The target is the Xcc1710-like domain-containing protein.

Target sequence: MDLSLDRPGSYLFVRRVGAHGITVVDRELTASFLLSPERAIENWPVTASNQLDASHVDAILELQPEVVLLGTGERQVFPAPAFMAGLLRKGVGVEVMDNAAAARTYDLLAGENRRVVAAFILPAR

Starting minibinder sequence: SRRRRRRRFLRRLSRLLEDIKQFAEAMEEEEGGEEITEEDLELMAKMFAKKLKRIVARYERDSQ

A model of the two together, with the target as the first chain:
Amino acid sequence: MDLSLDRPGSYLFVRRVGAHGITVVDRELTASFLLSPERAIENWPVTASNQLDASHVDAILELQPEVVLLGTGERQVFPAPAFMAGLLRKGVGVEVMDNAAAARTYDLLAGENRRVVAAFILPAR
Amino acid sequence: SRRRRRRRFLRRLSRLLEDIKQFAEAMEEEEGGEEITEEDLELMAKMFAKKLKRIVARYERDSQ
Repeated sequence: MDLSLDRPGSYLFVRRVGAHGITVVDRELTASFLLSPERAIENWPVTASNQLDASHVDAILELQPEVVLLGTGERQVFPAPAFMAGLLRKGVGVEVMDNAAAARTYDLLAGENRRVVAAFILPAR
Repeated sequence: SRRRRRRRFLRRLSRLLEDIKQFAEAMEEEEGGEEITEEDLELMAKMFAKKLKRIVARYERDSQ
């Protein structure tokens, strides 16, 4: 079971971005994940931006984003055009940035009741 | 300061240019991005243009 909201009117937020994981509310996630204000999808099977392709788009779209923030780890790494196109064809905006920037931007947009999804990539250990 | 504002602008611009470079390189590999239609290419171009406009807008705001 993935993280989900406990209370009406609240949202899942990122508390901390660290070297080994990302803390959502009170839980540290150490594998890549997708995050929306309502729930998180854990164990997203991507460990580097260069692995992304068209097949990774559907899981993101299931969360019904208007904008996707792609956190590519410690540095911004642009993903394959096919991945980007898969989202853009559906009218979904895409912003690529490092994980710390993605977390800050996600918290801001989620707090404004925007339909944002953050995709956080954490490398395999 | 003006130096910090300029530095932030140039850093953002450099990141966008690197993204465009990586995009162009990917299009040259594996049959030049065989999954990308002309319509897809236009969507990508519009995305890059929008990002540049935002970088300029941030620079103008930072001047205040």

All structures and effects on binding described here are predicted by computation, and none has been measured.

## Design 1: Q22F

The edit Q22F, in the binder's first helix, is expected to make little difference. Gln22 lies against the target's Phe78 and hydrogen bonds to that residue's backbone. Phenylalanine keeps the packing but cannot make the bond, so contact between the rings may compensate for the loss. The starting design remains the running best.

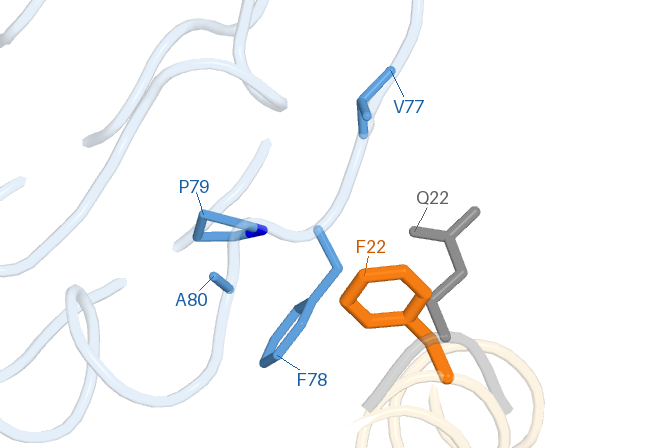
Q22F is shown with the old side chain in gray, the new one in orange, and target residues Val77, Phe78, Pro79 and Ala80 in blue. In every panel, a dashed line is a polar contact in that particular model; the text counts only contacts that most of the models share.

## Design 2: K51R

In the binder's third helix, K51R is expected to leave binding about the same. Lys51 reaches a target strand, forming a hydrogen bond to the backbone of Val94 and a salt bridge with Glu95. Arginine makes neither and only grazes the target's Gln76 and Phe78. The contacts do not explain this tolerance, though keeping a long, positively charged side chain may matter. Lys51 stays.

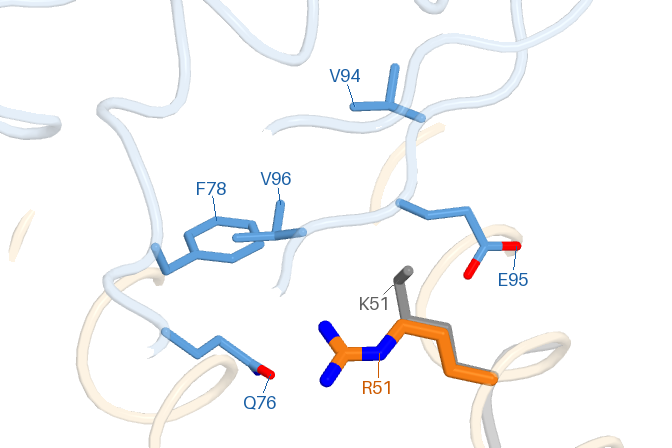
K51R is shown with target residues Gln76, Phe78, Val94, Glu95 and Val96.

## Design 3: K51A

K51A is expected to hurt badly. Alanine has neither the reach nor the charge for lysine's bonds to the target's Val94 and Glu95, and the binder can no longer be placed reliably. Set beside the arginine result, this suggests that length or positive charge matters more than those exact bonds.

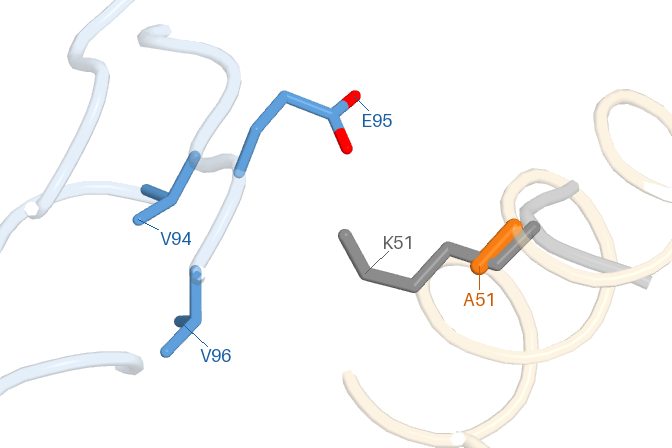
K51A is laid onto the earlier design's pose beside target residues Val94, Glu95 and Val96.

## Design 4: I36A

Shortening a binder loop residue with I36A is expected to hurt. Ile36 rests on Pro81 in a target helix, whereas alanine makes no lasting contact. The binder's Arg15 gains packing against the target's Gln76, but this apparently cannot replace the hydrophobic cover over the proline ring.

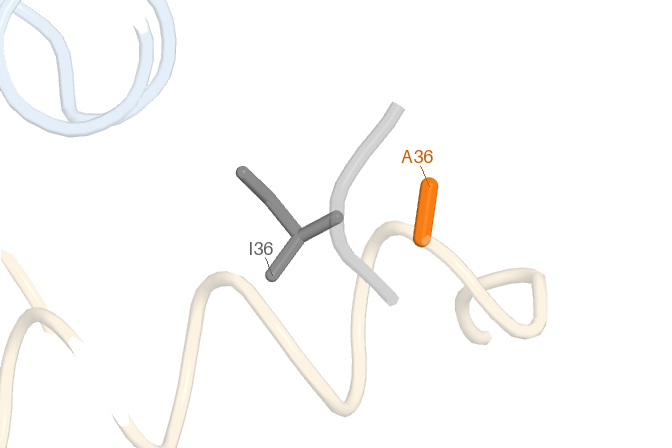
I36A is shown with the old binder laid onto the new pose and no target residue near enough to draw.

## Design 5: L43M

L43M, in the third helix, is expected to hurt binding. Leucine and methionine both sit against the target's Leu88 and Arg89, so the contacts alone give no reason. Possibly branched leucine fits this helical surface better, or the more flexible methionine costs more to hold still.

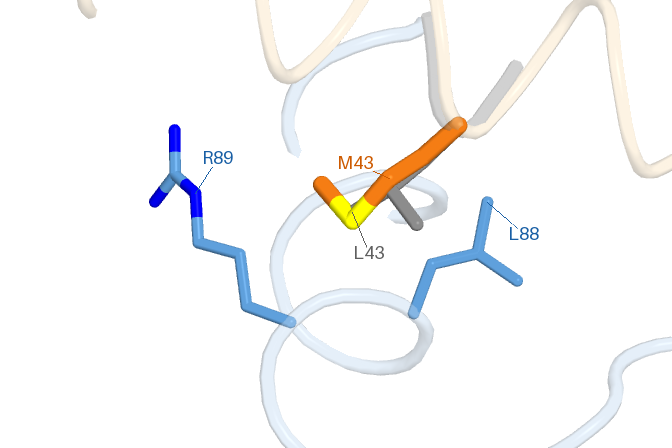
L43M appears beside target residues Leu88 and Arg89.

## Design 6: A26I

A26I, in the first helix, is expected to help. Ala26 touches only the target's Pro81, while the larger isoleucine reaches Phe78 as well. Two hydrogen bonds also appear, one between the binder's Arg15 backbone and the target's Gln76, and one between the binder's Gln22 and the backbone of Gln76.

In exchange, the binder's Met27 and Leu43 lose contact with the target's Pro81 and Leu88, respectively. The added hydrophobic bulk and new bonds plausibly outweigh those losses. This design becomes the running best, and A26I is carried forward.

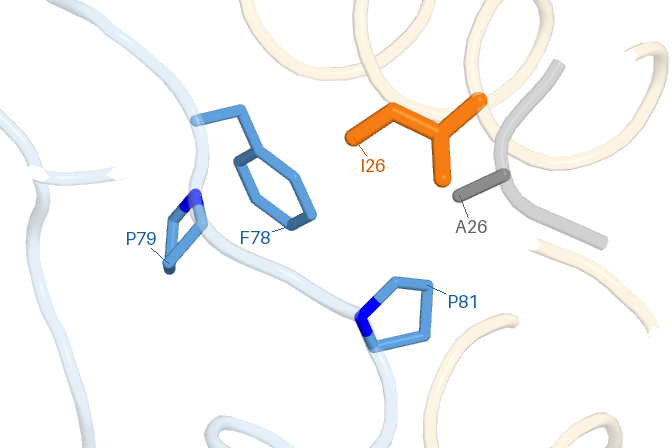
A26I appears beside target residues Phe78, Pro79 and Pro81.

## Design 7: K51S

On the new running best, K51S is expected to hurt severely. Lysine's links to the target's Val94 and Glu95 give way to a complex with no dependable arrangement. Serine can hydrogen bond, but it is short and uncharged, so polarity alone seems insufficient here.

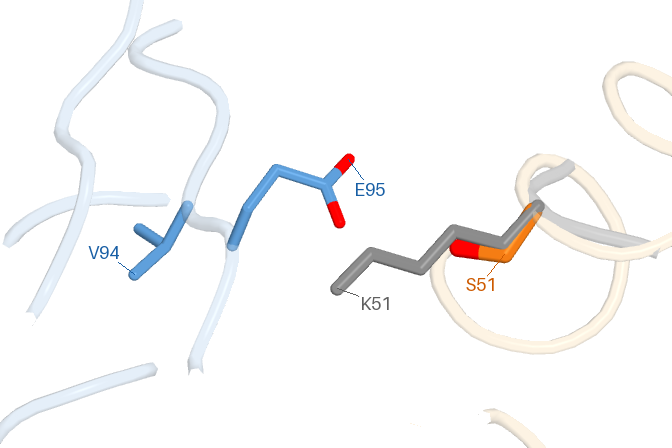
K51S is laid onto the earlier design's pose near target residues Val94 and Glu95.

## Design 8: D19F

The first-helix edit D19F is expected to hurt greatly. Asp19 hydrogen bonds to the target's Gln76 and lies against Phe78. With phenylalanine, the binder's position becomes uncertain. Losing the polar bond or crowding the target loop with a ring could be responsible, and this one edit cannot separate the two.

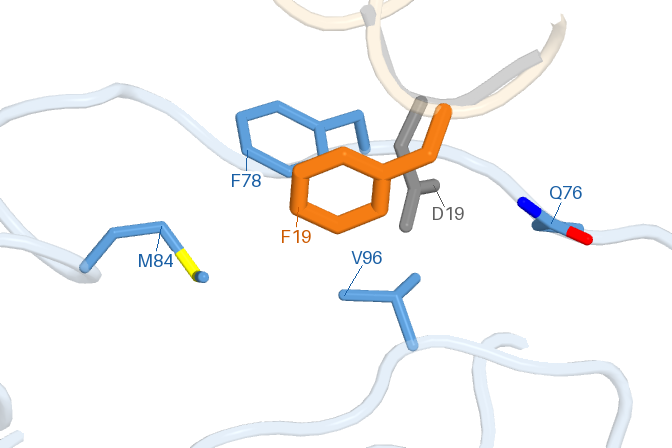
D19F is laid onto the earlier design's pose with target residues Gln76, Phe78, Met84 and Val96.

## Design 9: F23V

One helical turn along, F23V is expected to hurt a great deal. In the running best, Phe23 contacts both Phe78 and Pro81 of the target, but the valine variant finds no convincing placement. Valine is still hydrophobic, yet probably too short to span the two rings.

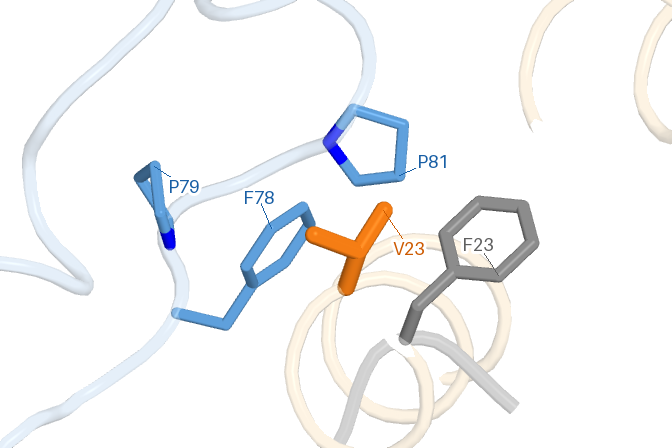
F23V is laid onto the earlier design's pose with target residues Phe78, Pro79 and Pro81.

## Design 10: Q22D

Q22D is expected to hurt. Gln22 now hydrogen bonds to the target backbone at Gln76 and Phe78, besides resting on Phe78, which the shorter aspartate merely brushes. The binder's Arg15 also loses its backbone bond to Gln76, although Leu43 regains the target's Leu88. Since phenylalanine is tolerated at position 22 in the starting design, lost packing or the new negative charge may matter more than lost hydrogen bonds.

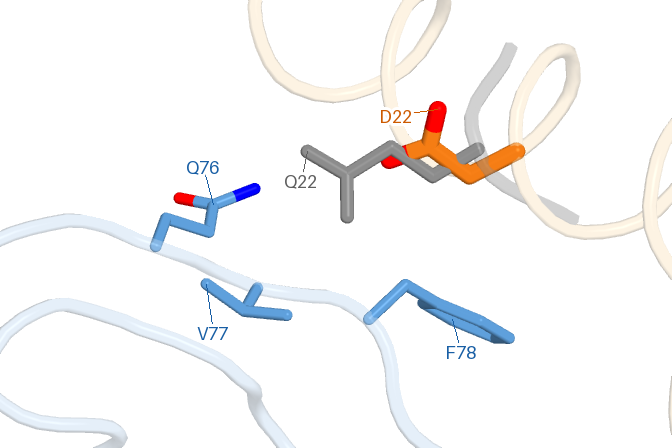
Q22D is shown with target residues Gln76, Val77 and Phe78.

## Design 11: I26V

Trimming one carbon with I26V is expected to hurt sharply. Valine keeps isoleucine's contact with the target's Pro81 but falls short of Phe78. The bond from the binder's Arg15 backbone to the target's Gln76 disappears, while Leu43 returns to the target's Leu88. Isoleucine's reach may help seat the helix, but alanine also lacks that reach, so the size of this penalty is not fully explained.

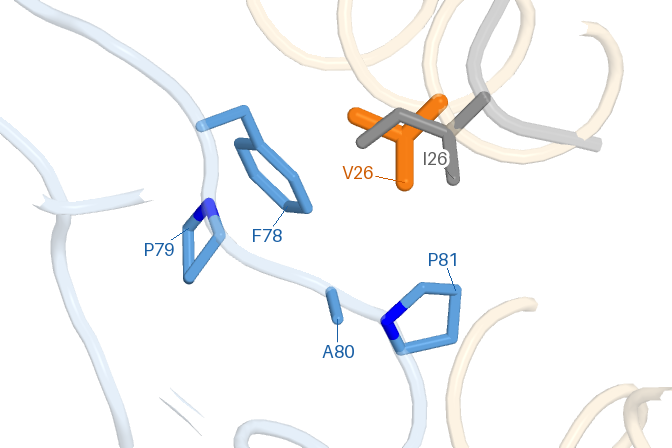
I26V is shown with target residues Phe78, Pro79, Ala80 and Pro81.

## Design 12: K51L

K51L is expected to hurt heavily. Leucine's side chain cannot bond to the target's Val94 backbone or pair with Glu95 as lysine does, and no trustworthy pose emerges. Hydrophobic bulk appears to be no substitute, which strengthens the case for positive charge.

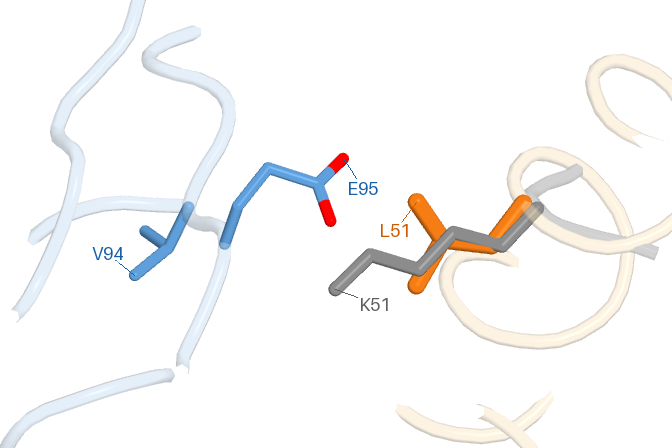
K51L is laid onto the earlier design's pose beside target residues Val94 and Glu95.

## Design 13: F23Y

Adding a hydroxyl with F23Y is expected to hurt badly. Phe23 nestles against the target's Phe78 and Pro81, whereas the tyrosine variant cannot be positioned with confidence. The hydroxyl may crowd this nonpolar patch or be buried without a partner. Together with valine, it suggests a site particular about both size and polarity.

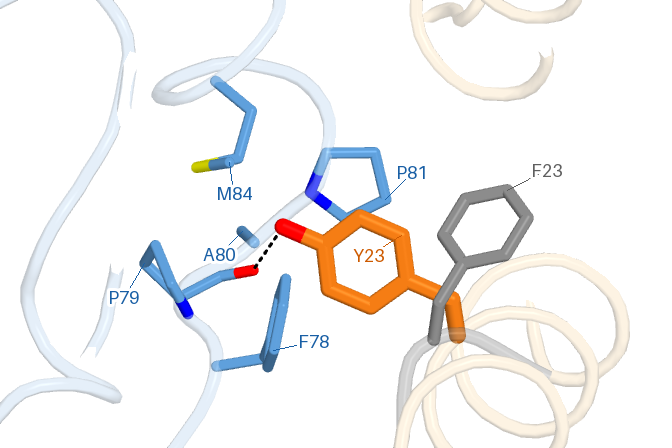
F23Y appears with target residues Phe78, Pro79, Ala80, Pro81 and Met84.

## Design 14: R15S

In the first helix, R15S is expected to help. Arg15 bonds to the target's Gln76 only through its own backbone. Serine keeps that bond and adds one from its side chain, suggesting that a short hydroxyl-bearing residue suits this nearby amide. The binder's Met27 and Leu43 also recover their contacts with the target's Pro81 and Leu88, respectively. The running best now carries both A26I and R15S.

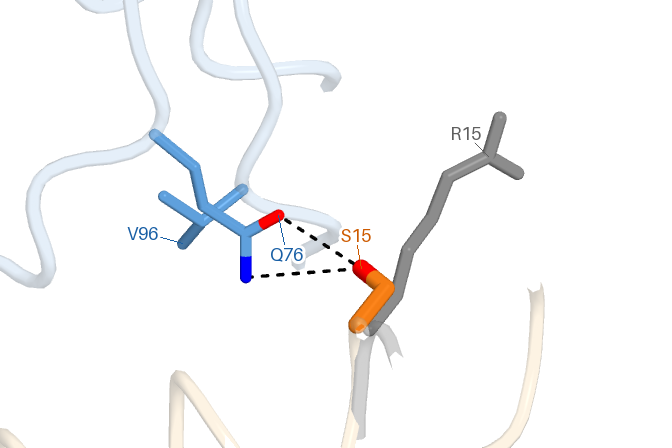
R15S appears beside target residues Gln76 and Val96.

## Design 15: D40E

D40E, in the third helix, is expected to hurt severely. Asp40 sits against the target's Ala85 and forms a salt bridge with Arg89. Glutamate keeps the charge, yet leaves the binding arrangement unresolved. Its extra carbon may spoil a close fit against the target helix, so Asp40 stays.

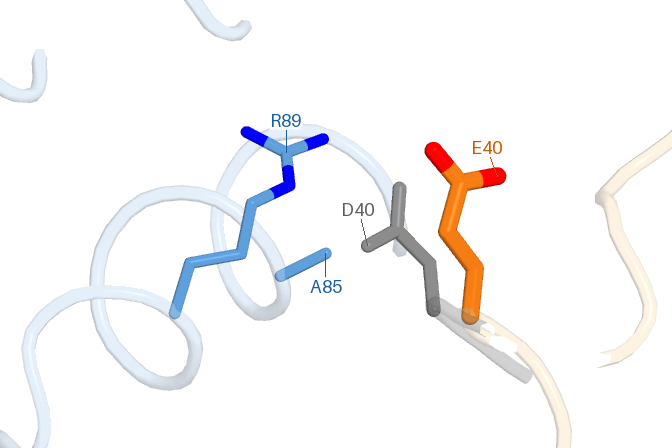
D40E is laid onto the earlier design's pose beside target residues Ala85 and Arg89.

## Design 16: K51S with Ser15

Made again with Ser15 present, K51S is expected to hurt greatly. Serine loses lysine's bonds to the target's Val94 and Glu95 and finds no stable partner. The binder shifts: its Met44 gains the target's Leu88 and its Met47 gains Phe78, while its Gln22 loses the bond to the Gln76 backbone. The new packing apparently cannot make up for the missing lysine.

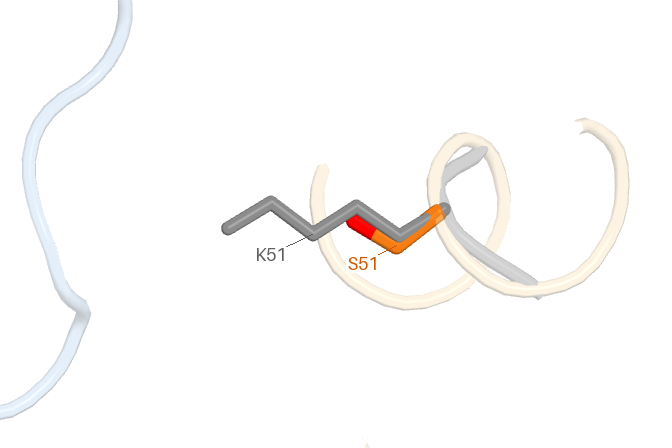
K51S is shown with the old binder laid onto the new pose and no target residue within drawing distance.

## The overall best

Design 14, carrying A26I and R15S, is the overall best. It is predicted to bind far better than the starting design, and its interface is modelled with confidence.

Final sequence: SRRRRRRRFLRRLSSLLEDIKQFAEIMEEEEGGEEITEEDLELMAKMFAKKLKRIVARYERDSQ

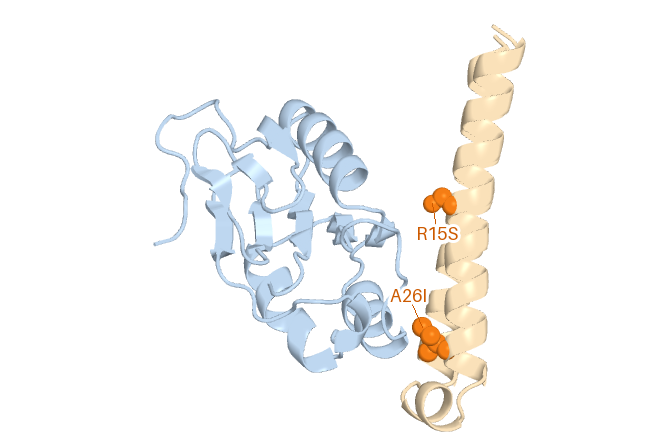
The final complex shows the target in pale blue and the binder in pale orange, with the R15S and A26I side chains as orange spheres.

## What this target wants

The predictions favor a hydrophobic center over the target's Phe78, Pro81, Met84 and Leu88. On the binder, that means phenylalanine at 23, isoleucine at 26 and 36, and leucine at 43. In the final model Ile26 contacts only Pro81, so its benefit may not depend on reaching Phe78. The binder's Met27, Met44, Met47 and Phe48 complete the patch, though no edit tests them.

Around that center, the binder's Ser15 and Asp19 supply short polar partners for the target's Gln76. Position 22 seems to need enough size to lie against the target's Phe78. The binder's Asp40 pairs with the target's Arg89, while Lys51 and the untested Arg54 pair with the target's Glu95. Position 51 favors a long, positive side chain, with arginine tolerated in the starting design.

The predictions argue against uncharged residues at binder position 51, smaller ones at 23, 26 or 36, phenylalanine at 19 and aspartate at 22. They also warn against assuming that similar residues are interchangeable: L43M is expected to hurt, and F23Y, I26V and D40E to hurt greatly.